Engineer: The target is a PrcB C-terminal domain-containing protein from Flavobacteriaceae: MKQLLFLSVLLFMACKGGQSNSNDTIQNVPFEEVVSGSQSKIETPQRKIIANQNELESLFKKINSTRSPEISIPKVDFEKHQLAFINMGQTSTGGYTVSVERIEKTDSNVVVHIGGTSPNPGDNVTMALTTPFTLVQFAKQELPIVFEPKVER

The starting nanobody, numbered sequentially rather than by an antibody scheme, is: EVQLVESGGGLVQPGGSLRLSCAASGFTVSDYFIGWFRQAPGQEREFVAWINGRDGKTYYSDSAKGRFTISRDNAKNTVYLQMNSLKPEDTGVYFCAKLDMDRRSVSGINSWGQGTQVTVSS

Folding the sequences together gives this model.
């Protein structure tokens, strides 16, 4: 029933722009945030698809490398699901976040729209190095996946 | 080891045609999505077309639909882009690329060739 719940929420959001009975060739894909945070310990920017258990375990080994307690690795049926990992890379201060705003299926591609926040001028921020990240799970797609970045440094 | 070599570019008048080739080595085109991208000066690379190497299904950008055809020849391990009714806005460097069937992430593409120049001008 998780897929039905996600579809209901996304359909309501898609309908906020007005009443329409047409089925567009562009559709929102339901997704669930698995984990996000300020410290992936991965210093390079990355936007990648996690498609099997070995890749997922390797990712969590890095994320957990300095954590106590560790974040639990989710159980994922990779025959039906995949994940997107979005990593901002190293920032010089706190105050940055990264997120997935929406996932959009078009005729030729699936588009992961990346969002997030950055410090405003004059904000009080921590002077700590961070590696902001998000990991989301969604149904396996048959089309190529592209990321559209709205991530600020 | 993995190589993609683009060819077939050139100078052509508006309304003309060109056929681009993407010769692959170090992998079998039928195991991947193979795509064409183009880049005009000062612009980001933009998607043109995909072929799913396994089942042969094709996908096109809005600008390519009806004018361009992507195809493959498995015996030659080569993917083609037939470009008809060319317009000045089609001018740019054309690159081919491969995507894993599992990941399908365009941002993870690290196997680009040198590209082939297409120039459409009168």
């Amino acid at each position: 029933m998780k897929q039905l719940l996600f579809l209901s929420v996304l359909l309501f959001m898609a309908c906020k722009g007005g009443q329409s009975n047409s089925n567009d060739t562009i559709q929102n894909v339901p997704f669930e945030e698995v984990v996000s945070g300020s410290q992936s310990k991965i210093e390079t920017p990355q936007r990648k698809i996690i498609a099997n258990q070995n890749e997922l375990e390797s990712l969590f080994k890095k994320i957990n490398s300095t954590r106590s307690p560790e974040i639990s690795i989710p159980k994922v049926d990779f025959e039906k699901h995949q994940l997107a990992f979005i990593n901002m890379g190293q920032t010089s201060t706190g105050g940055y976040t990264v997120s997935v705003e929406r996932i959009e299926k078009t005729d030729s591609n699936v588009v992961v729209h990346i969002g997030g926040t950055s410090p405003n001028p004059g904000d009080n921020v921590t002077m700590a190095l961070t590696t902001p990240f998000t990991l989301v799970q969604f149904a396996k797609q048959e089309l190529p996946i592209v990321f559209e970045p709205k991530v600020e440094r | 080891e993995v190589q993609l070599v683009e060819s077939g570019g050139g100078l052509v008048q508006p309304g003309g045609s060109l056929r681009l080739s993407c010769a692959a080595s170090g992998f079998t085109v039928s195991d991947y999505f193979i795509g064409w991208f183009r880049q005009a000066p000062g612009q980001e690379r933009e998607f043109v077309a995909w072929i799913n190497g396994r089942d042969g299904k094709t996908y096109y950008s809005d600008s390519a639909k009806g004018r361009f055809t992507i195809s493959r020849d498995n015996a030659k391990n080569t993917v083609y882009l037939q470009m008809n009714s060319l317009k000045p806005e089609d001018t740019g460097v054309y690159f081919c690329a491969k995507l894993d069937m599992d990941r399908r992430s365009v941002s993870g593409i690290n196997s680009w060739g040198q590209g082939t120049q297409v120039t459409v001008s009168s």

Analyst: All structures and binding effects here are computed predictions, untested by experiment.

Engineer: Tag the design with binder Ser105 to Asp as predicted better, worse or tied.

Analyst: Far better, and it becomes the parent sequence. In CDR3, Ser105 only touches target Ile49. Asp keeps that contact, reaches target Lys48 and hydrogen-bonds to the Ile49 backbone. Binder Arg103 and Val106 also gain packing on target Ile49 and Ile145, respectively, so the carboxylate may seat the whole loop more snugly.

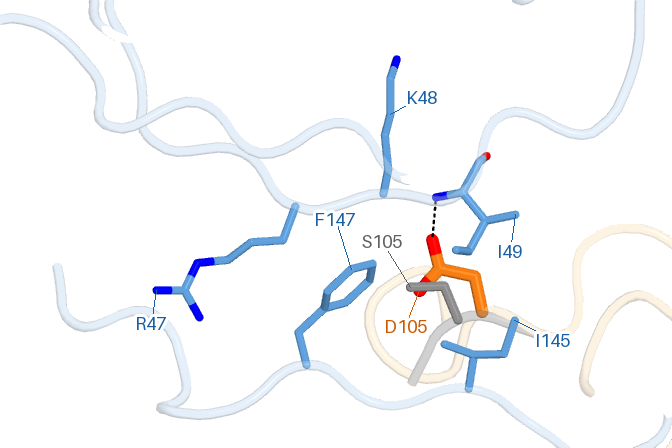
Binder Ser105 to Asp, with the old side chain gray, the new one orange and target residues, including Lys48 and Ile49, blue. The close-ups each come from a single predicted structure, whose polar contacts are dashed; only those that persist from model to model count as bonds in the text.

Engineer: Is the design with Trp50 to Tyr and Arg104 to Thr a worse predicted binder than the parent sequence?

Analyst: Yes, far worse, with no reliable pose. In CDR2, Trp50 hydrogen-bonds to target Asn109 and rests on Pro144, while CDR3's Arg104 bonds to the target backbone at Gln141 and Glu142. Shorter replacements may miss these partners, but neither edit can be blamed alone.

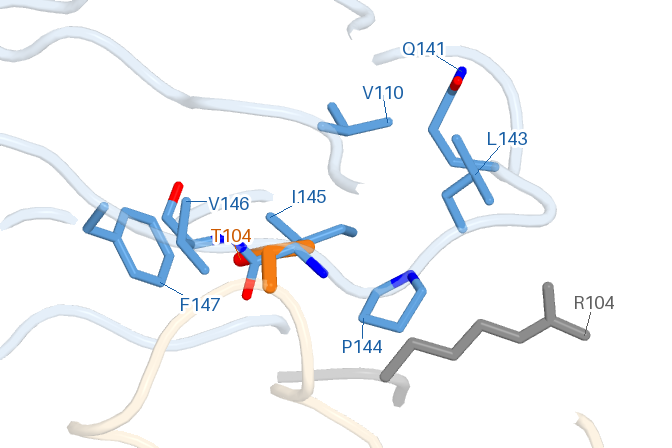
Arg104 to Thr, overlaid on the parent pose near target Gln141 and Ile145.

Engineer: Is Trp50 to Tyr with Leu99 to Lys expected to bind less well?

Analyst: Yes, much less well, and its placement is uncertain. Trp50 and CDR3's Leu99 both lie against target Pro144. A smaller ring, a charge beside that nonpolar proline, or both could be responsible.

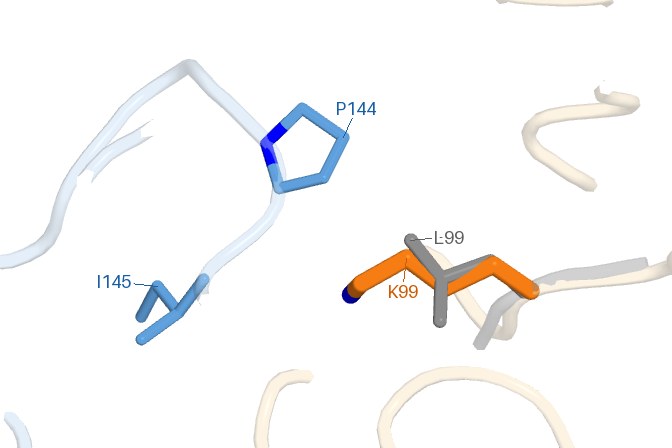
Leu99 to Lys, overlaid on the parent pose near target Pro144 and Ile145.

Engineer: What do Arg104 to Tyr and Asp105 to Trp do to the modelled strength of the complex?

Analyst: They weaken it greatly, leaving no dependable pose. Both parent side chains hydrogen-bond to the target backbone, which two bulky aromatics may struggle to reproduce. Their separate effects are unknown.

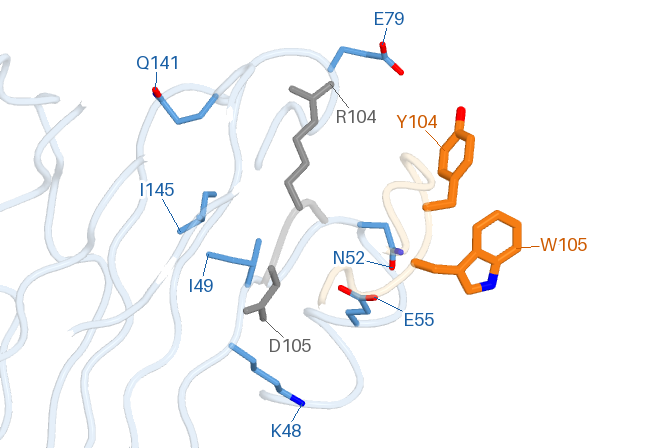
Arg104 to Tyr and Asp105 to Trp, overlaid on the parent pose near target Lys48, Ile49 and Gln141.

Engineer: Better, worse or tied: what is the prediction for Arg103 to His?

Analyst: Worse. CDR3's Arg103 lies along target Ile49 and Ala51 and forms a salt bridge with Glu55. His still touches Ala51 and hydrogen-bonds to Glu55, but loses Ile49 and the salt bridge. Both reach and charge probably matter.

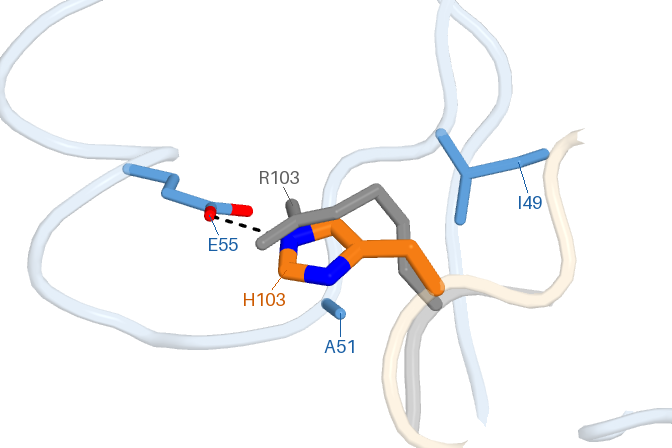
Arg103 to His, with target Ile49, Ala51 and Glu55.

Engineer: Is Arg103 to Tyr predicted to be worse at binding than the parent sequence?

Analyst: Yes, far worse, without a trustworthy pose. Tyr offers a ring and a hydroxyl but no positive charge for target Glu55, and its bulk may fit poorly where arginine can flex.

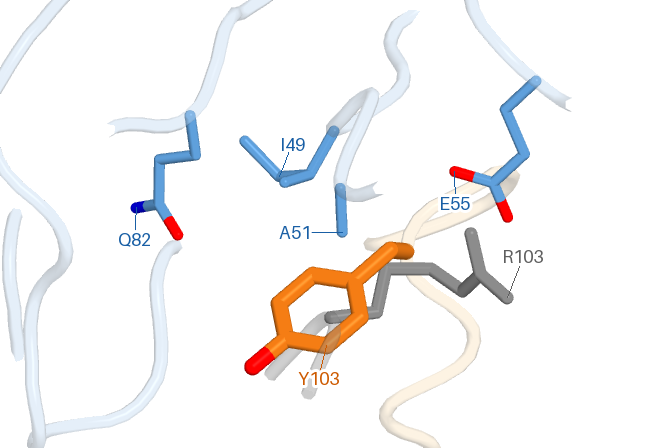
Arg103 to Tyr, with target Ile49, Ala51, Glu55 and Gln82.

Engineer: Does the Val106 to Ile design bind less well in the predictions?

Analyst: Yes, much less well. Either residue at this CDR3 position makes a backbone-to-backbone hydrogen bond with target Ile145 and touches target Val146, but Ile loses the packing on Ile145. The extra carbon may fit awkwardly against this strand, though so small a contact change hardly explains the size of the drop.

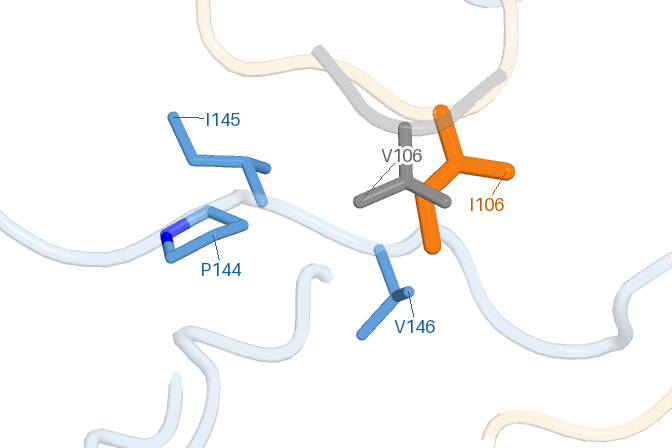
Val106 to Ile, with target Pro144, Ile145 and Val146.

Engineer: What does Phe33 to Leu do to the predicted strength of the complex?

Analyst: It weakens it sharply, and no clear pose emerges. Phe33, in CDR1, sits against target Pro144. Aromatic faces pair well with proline rings, so being hydrophobic may not be enough here.

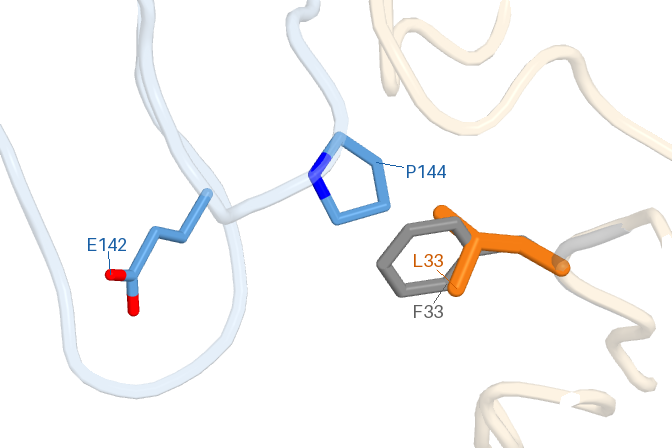
Phe33 to Leu, overlaid on the parent pose near target Glu142 and Pro144.

Engineer: Tag Arg104 to Leu as better, worse or tied in the predictions.

Analyst: Far worse, with the binder's position unresolved. Leucine's side chain cannot donate the hydrogen bonds that Arg gives the target backbone at Gln141 and Glu142, which suggests this site needs a polar tip.

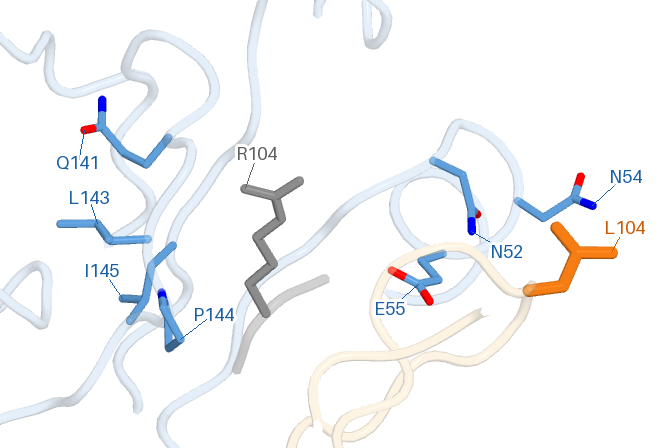
Arg104 to Leu, overlaid on the parent pose near target Gln141, Leu143 and Ile145.

Engineer: Is the Asp105 to Glu design expected to be a worse binder?

Analyst: Yes, worse. Glu retains the contacts with target Lys48 and Ile49, including the bond to the backbone, and adds target Phe147. The contacts don't explain the loss, although a longer, more flexible side chain may cost more to hold still.

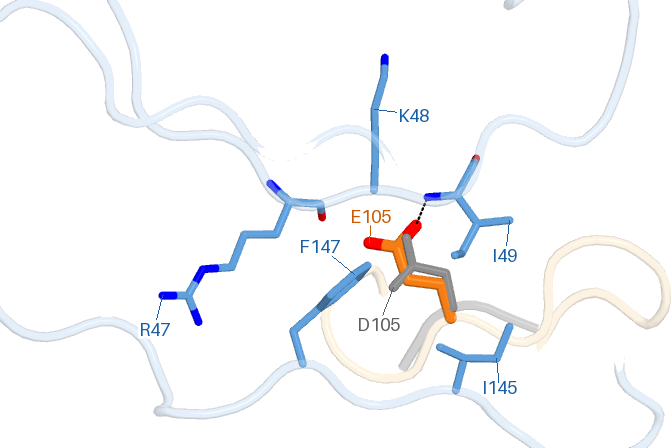
Asp105 to Glu, with target Lys48, Ile49 and Phe147.

Engineer: With Arg103 to Ile, is the nanobody predicted to bind less well?

Analyst: Yes, far less well, and it cannot be placed reliably. Ile is short, branched and uncharged, so it cannot replace the salt bridge to target Glu55. As with His and Tyr, the result points to a need for length and positive charge.

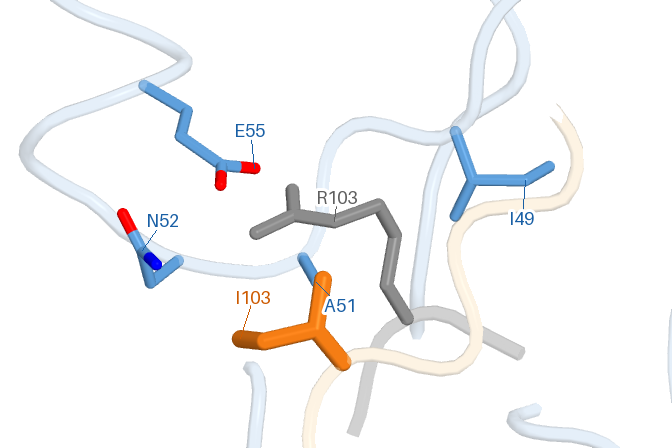
Arg103 to Ile, overlaid on the parent pose near target Ile49, Ala51 and Glu55.

Engineer: How do Phe33 to Glu and Ser107 to Asn affect the computed strength of the complex?

Analyst: They weaken it greatly, leaving the pose in doubt. Glu substitutes a charge for the ring on target Pro144. In CDR3, Asn might disturb Ser107's bond to the target Arg47 backbone and its contact with Phe147. Either or both could contribute.

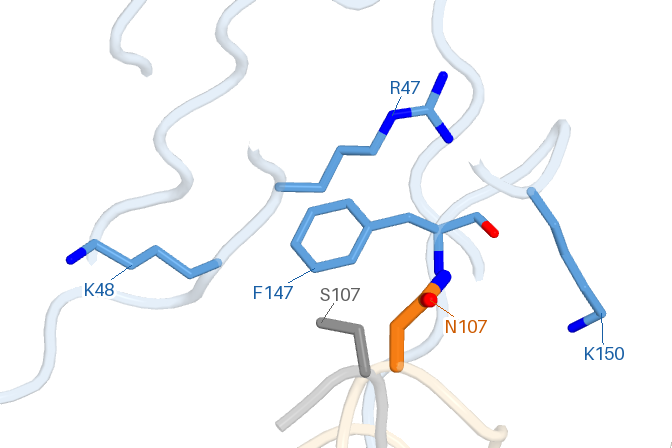
Ser107 to Asn, overlaid on the parent pose near target Arg47 and Phe147.

Engineer: Is Trp50 to Leu with Leu99 to Met predicted better, worse or tied?

Analyst: Far worse, with no convincing pose. Both positions stay hydrophobic, but Leu lacks Trp's hydrogen-bond donor for target Asn109, and both edits reshape the surface that meets target Pro144. Shape and hydrogen bonding may each play a part.

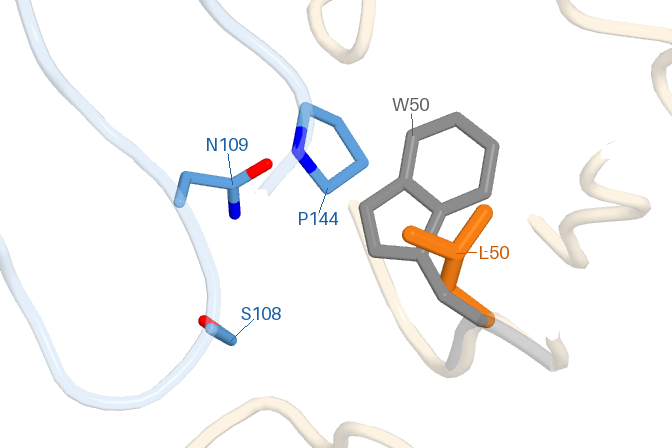
Trp50 to Leu, overlaid on the parent pose near target Ser108, Asn109 and Pro144.

Engineer: Is modelled binding worse with Tyr59 to Phe?

Analyst: Yes, far worse. This CDR2 ring still touches target Ser108 and Leu143, but the binder shifts and its Arg103 loses contact with target Ile49. The hydroxyl may help set the orientation, though no specific hydrogen bond accounts for that.

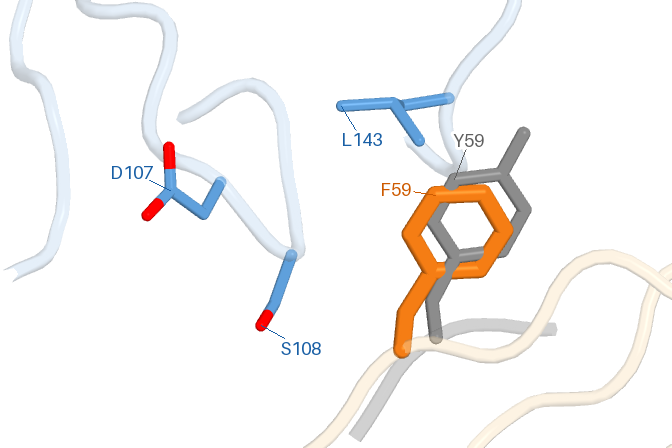
Tyr59 to Phe, with target Asp107, Ser108 and Leu143.

Engineer: Is Arg104 to Lys with Ser107 to Glu expected to bind less well than the parent sequence?

Analyst: No, it is predicted to bind better, and both edits join Asp105 in the parent sequence. Lys keeps the bonds to the target backbone at Gln141 and Ile145, loses the one at Glu142, and adds packing on Leu143 and Pro144. Glu107 trades serine's contacts for a salt bridge with target Arg47, and binder Val106 gains target Pro144. The new charge pair and the extra packing could both help, but neither edit is isolated.

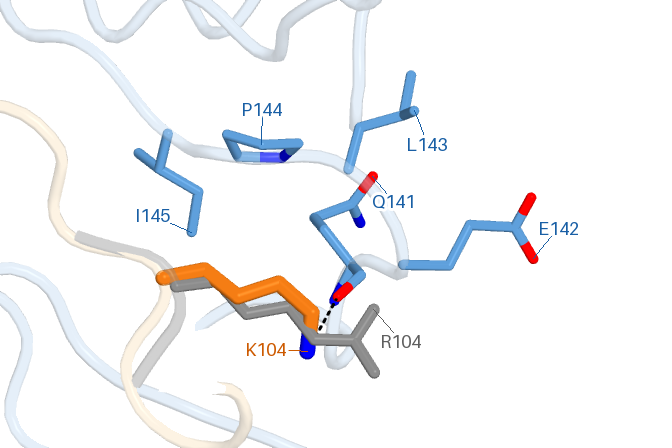
Arg104 to Lys, with target Gln141 through Ile145.

Engineer: What does binder Gly108 to Asn do to the predicted strength of the complex?

Analyst: It strengthens it, and the edit is carried forward. This CDR3 glycine has no consistent target contact, whereas Asn hydrogen-bonds to the backbone of target Arg47. That probably adds an anchor beside the salt bridge.

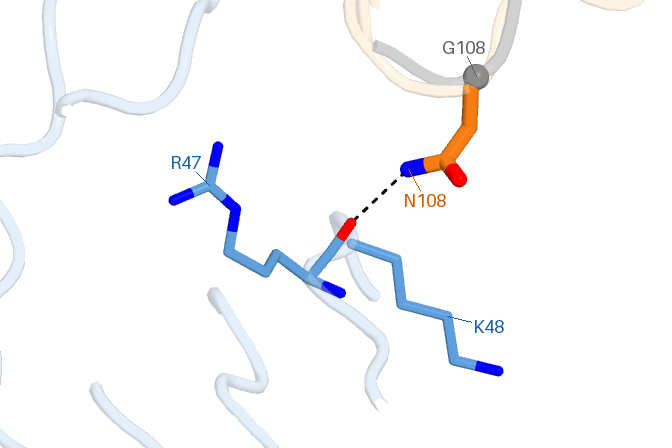
Gly108 to Asn, with target Arg47 and Lys48.

Engineer: Tag the prediction for Phe33 to Arg: better, worse or tied.

Analyst: Far worse. Arg forms a salt bridge with target Glu142 but gives up Pro144, and the binder moves. Binder Phe47 gains target Pro144, and Trp50 gains target Leu143 and a bond to the Glu142 backbone. However, Trp50 loses target Asn109, and Tyr59 loses target Ser108 and Leu143. The new contacts apparently do not repay the disruption.

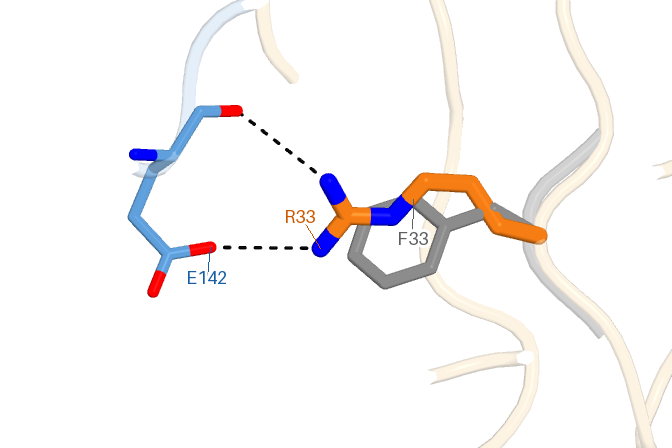
Phe33 to Arg near target Glu142, with the parent binder overlaid on the new pose.

Engineer: Which design ranks best overall?

Analyst: The one carrying Arg104 to Lys, Ser105 to Asp, Ser107 to Glu and Gly108 to Asn. It is predicted to bind far better than the start, with a confidently modelled interface. Its sequence is: EVQLVESGGGLVQPGGSLRLSCAASGFTVSDYFIGWFRQAPGQEREFVAWINGRDGKTYYSDSAKGRFTISRDNAKNTVYLQMNSLKPEDTGVYFCAKLDMDRKDVENINSWGQGTQVTVSS

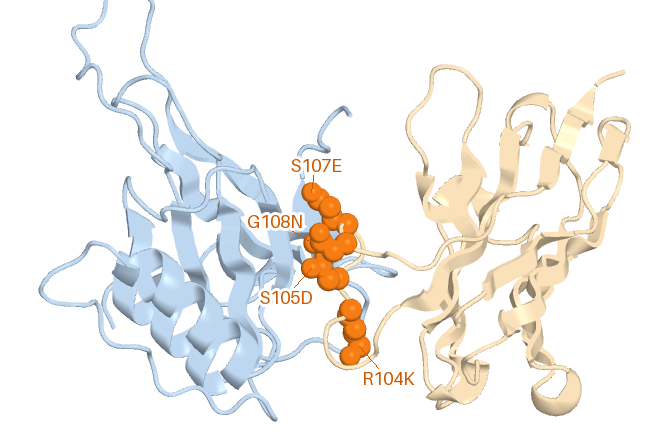
The final complex, with the target pale blue, the binder pale orange and side chains that differ from the start as orange spheres.

Engineer: What does this target want from a binder?

Analyst: The predictions favor a CDR3 that hydrogen-bonds to the target backbone and matches nearby charges. That means Arg103 for target Glu55, a long positive residue at 104 for the target backbone around Gln141, short Asp105 for the target Ile49 backbone, and compact Val106 against target Ile145. Binder Glu107, favored together with Lys104, pairs with target Arg47, whose backbone also bonds to binder Asn108.

They also favor keeping binder Phe33, Trp50 and Leu99 around target Pro144, although the last two are only edited in pairs, and keeping Tyr59 with its hydroxyl. Framework Phe47 and Lys65 meet target Ser108 and Asp107, respectively, but no edit probes them. The predictions disfavor uncharged replacements at 103 or 104, extra length at 105 or 106, and giving up the ring at 33, even for a salt bridge.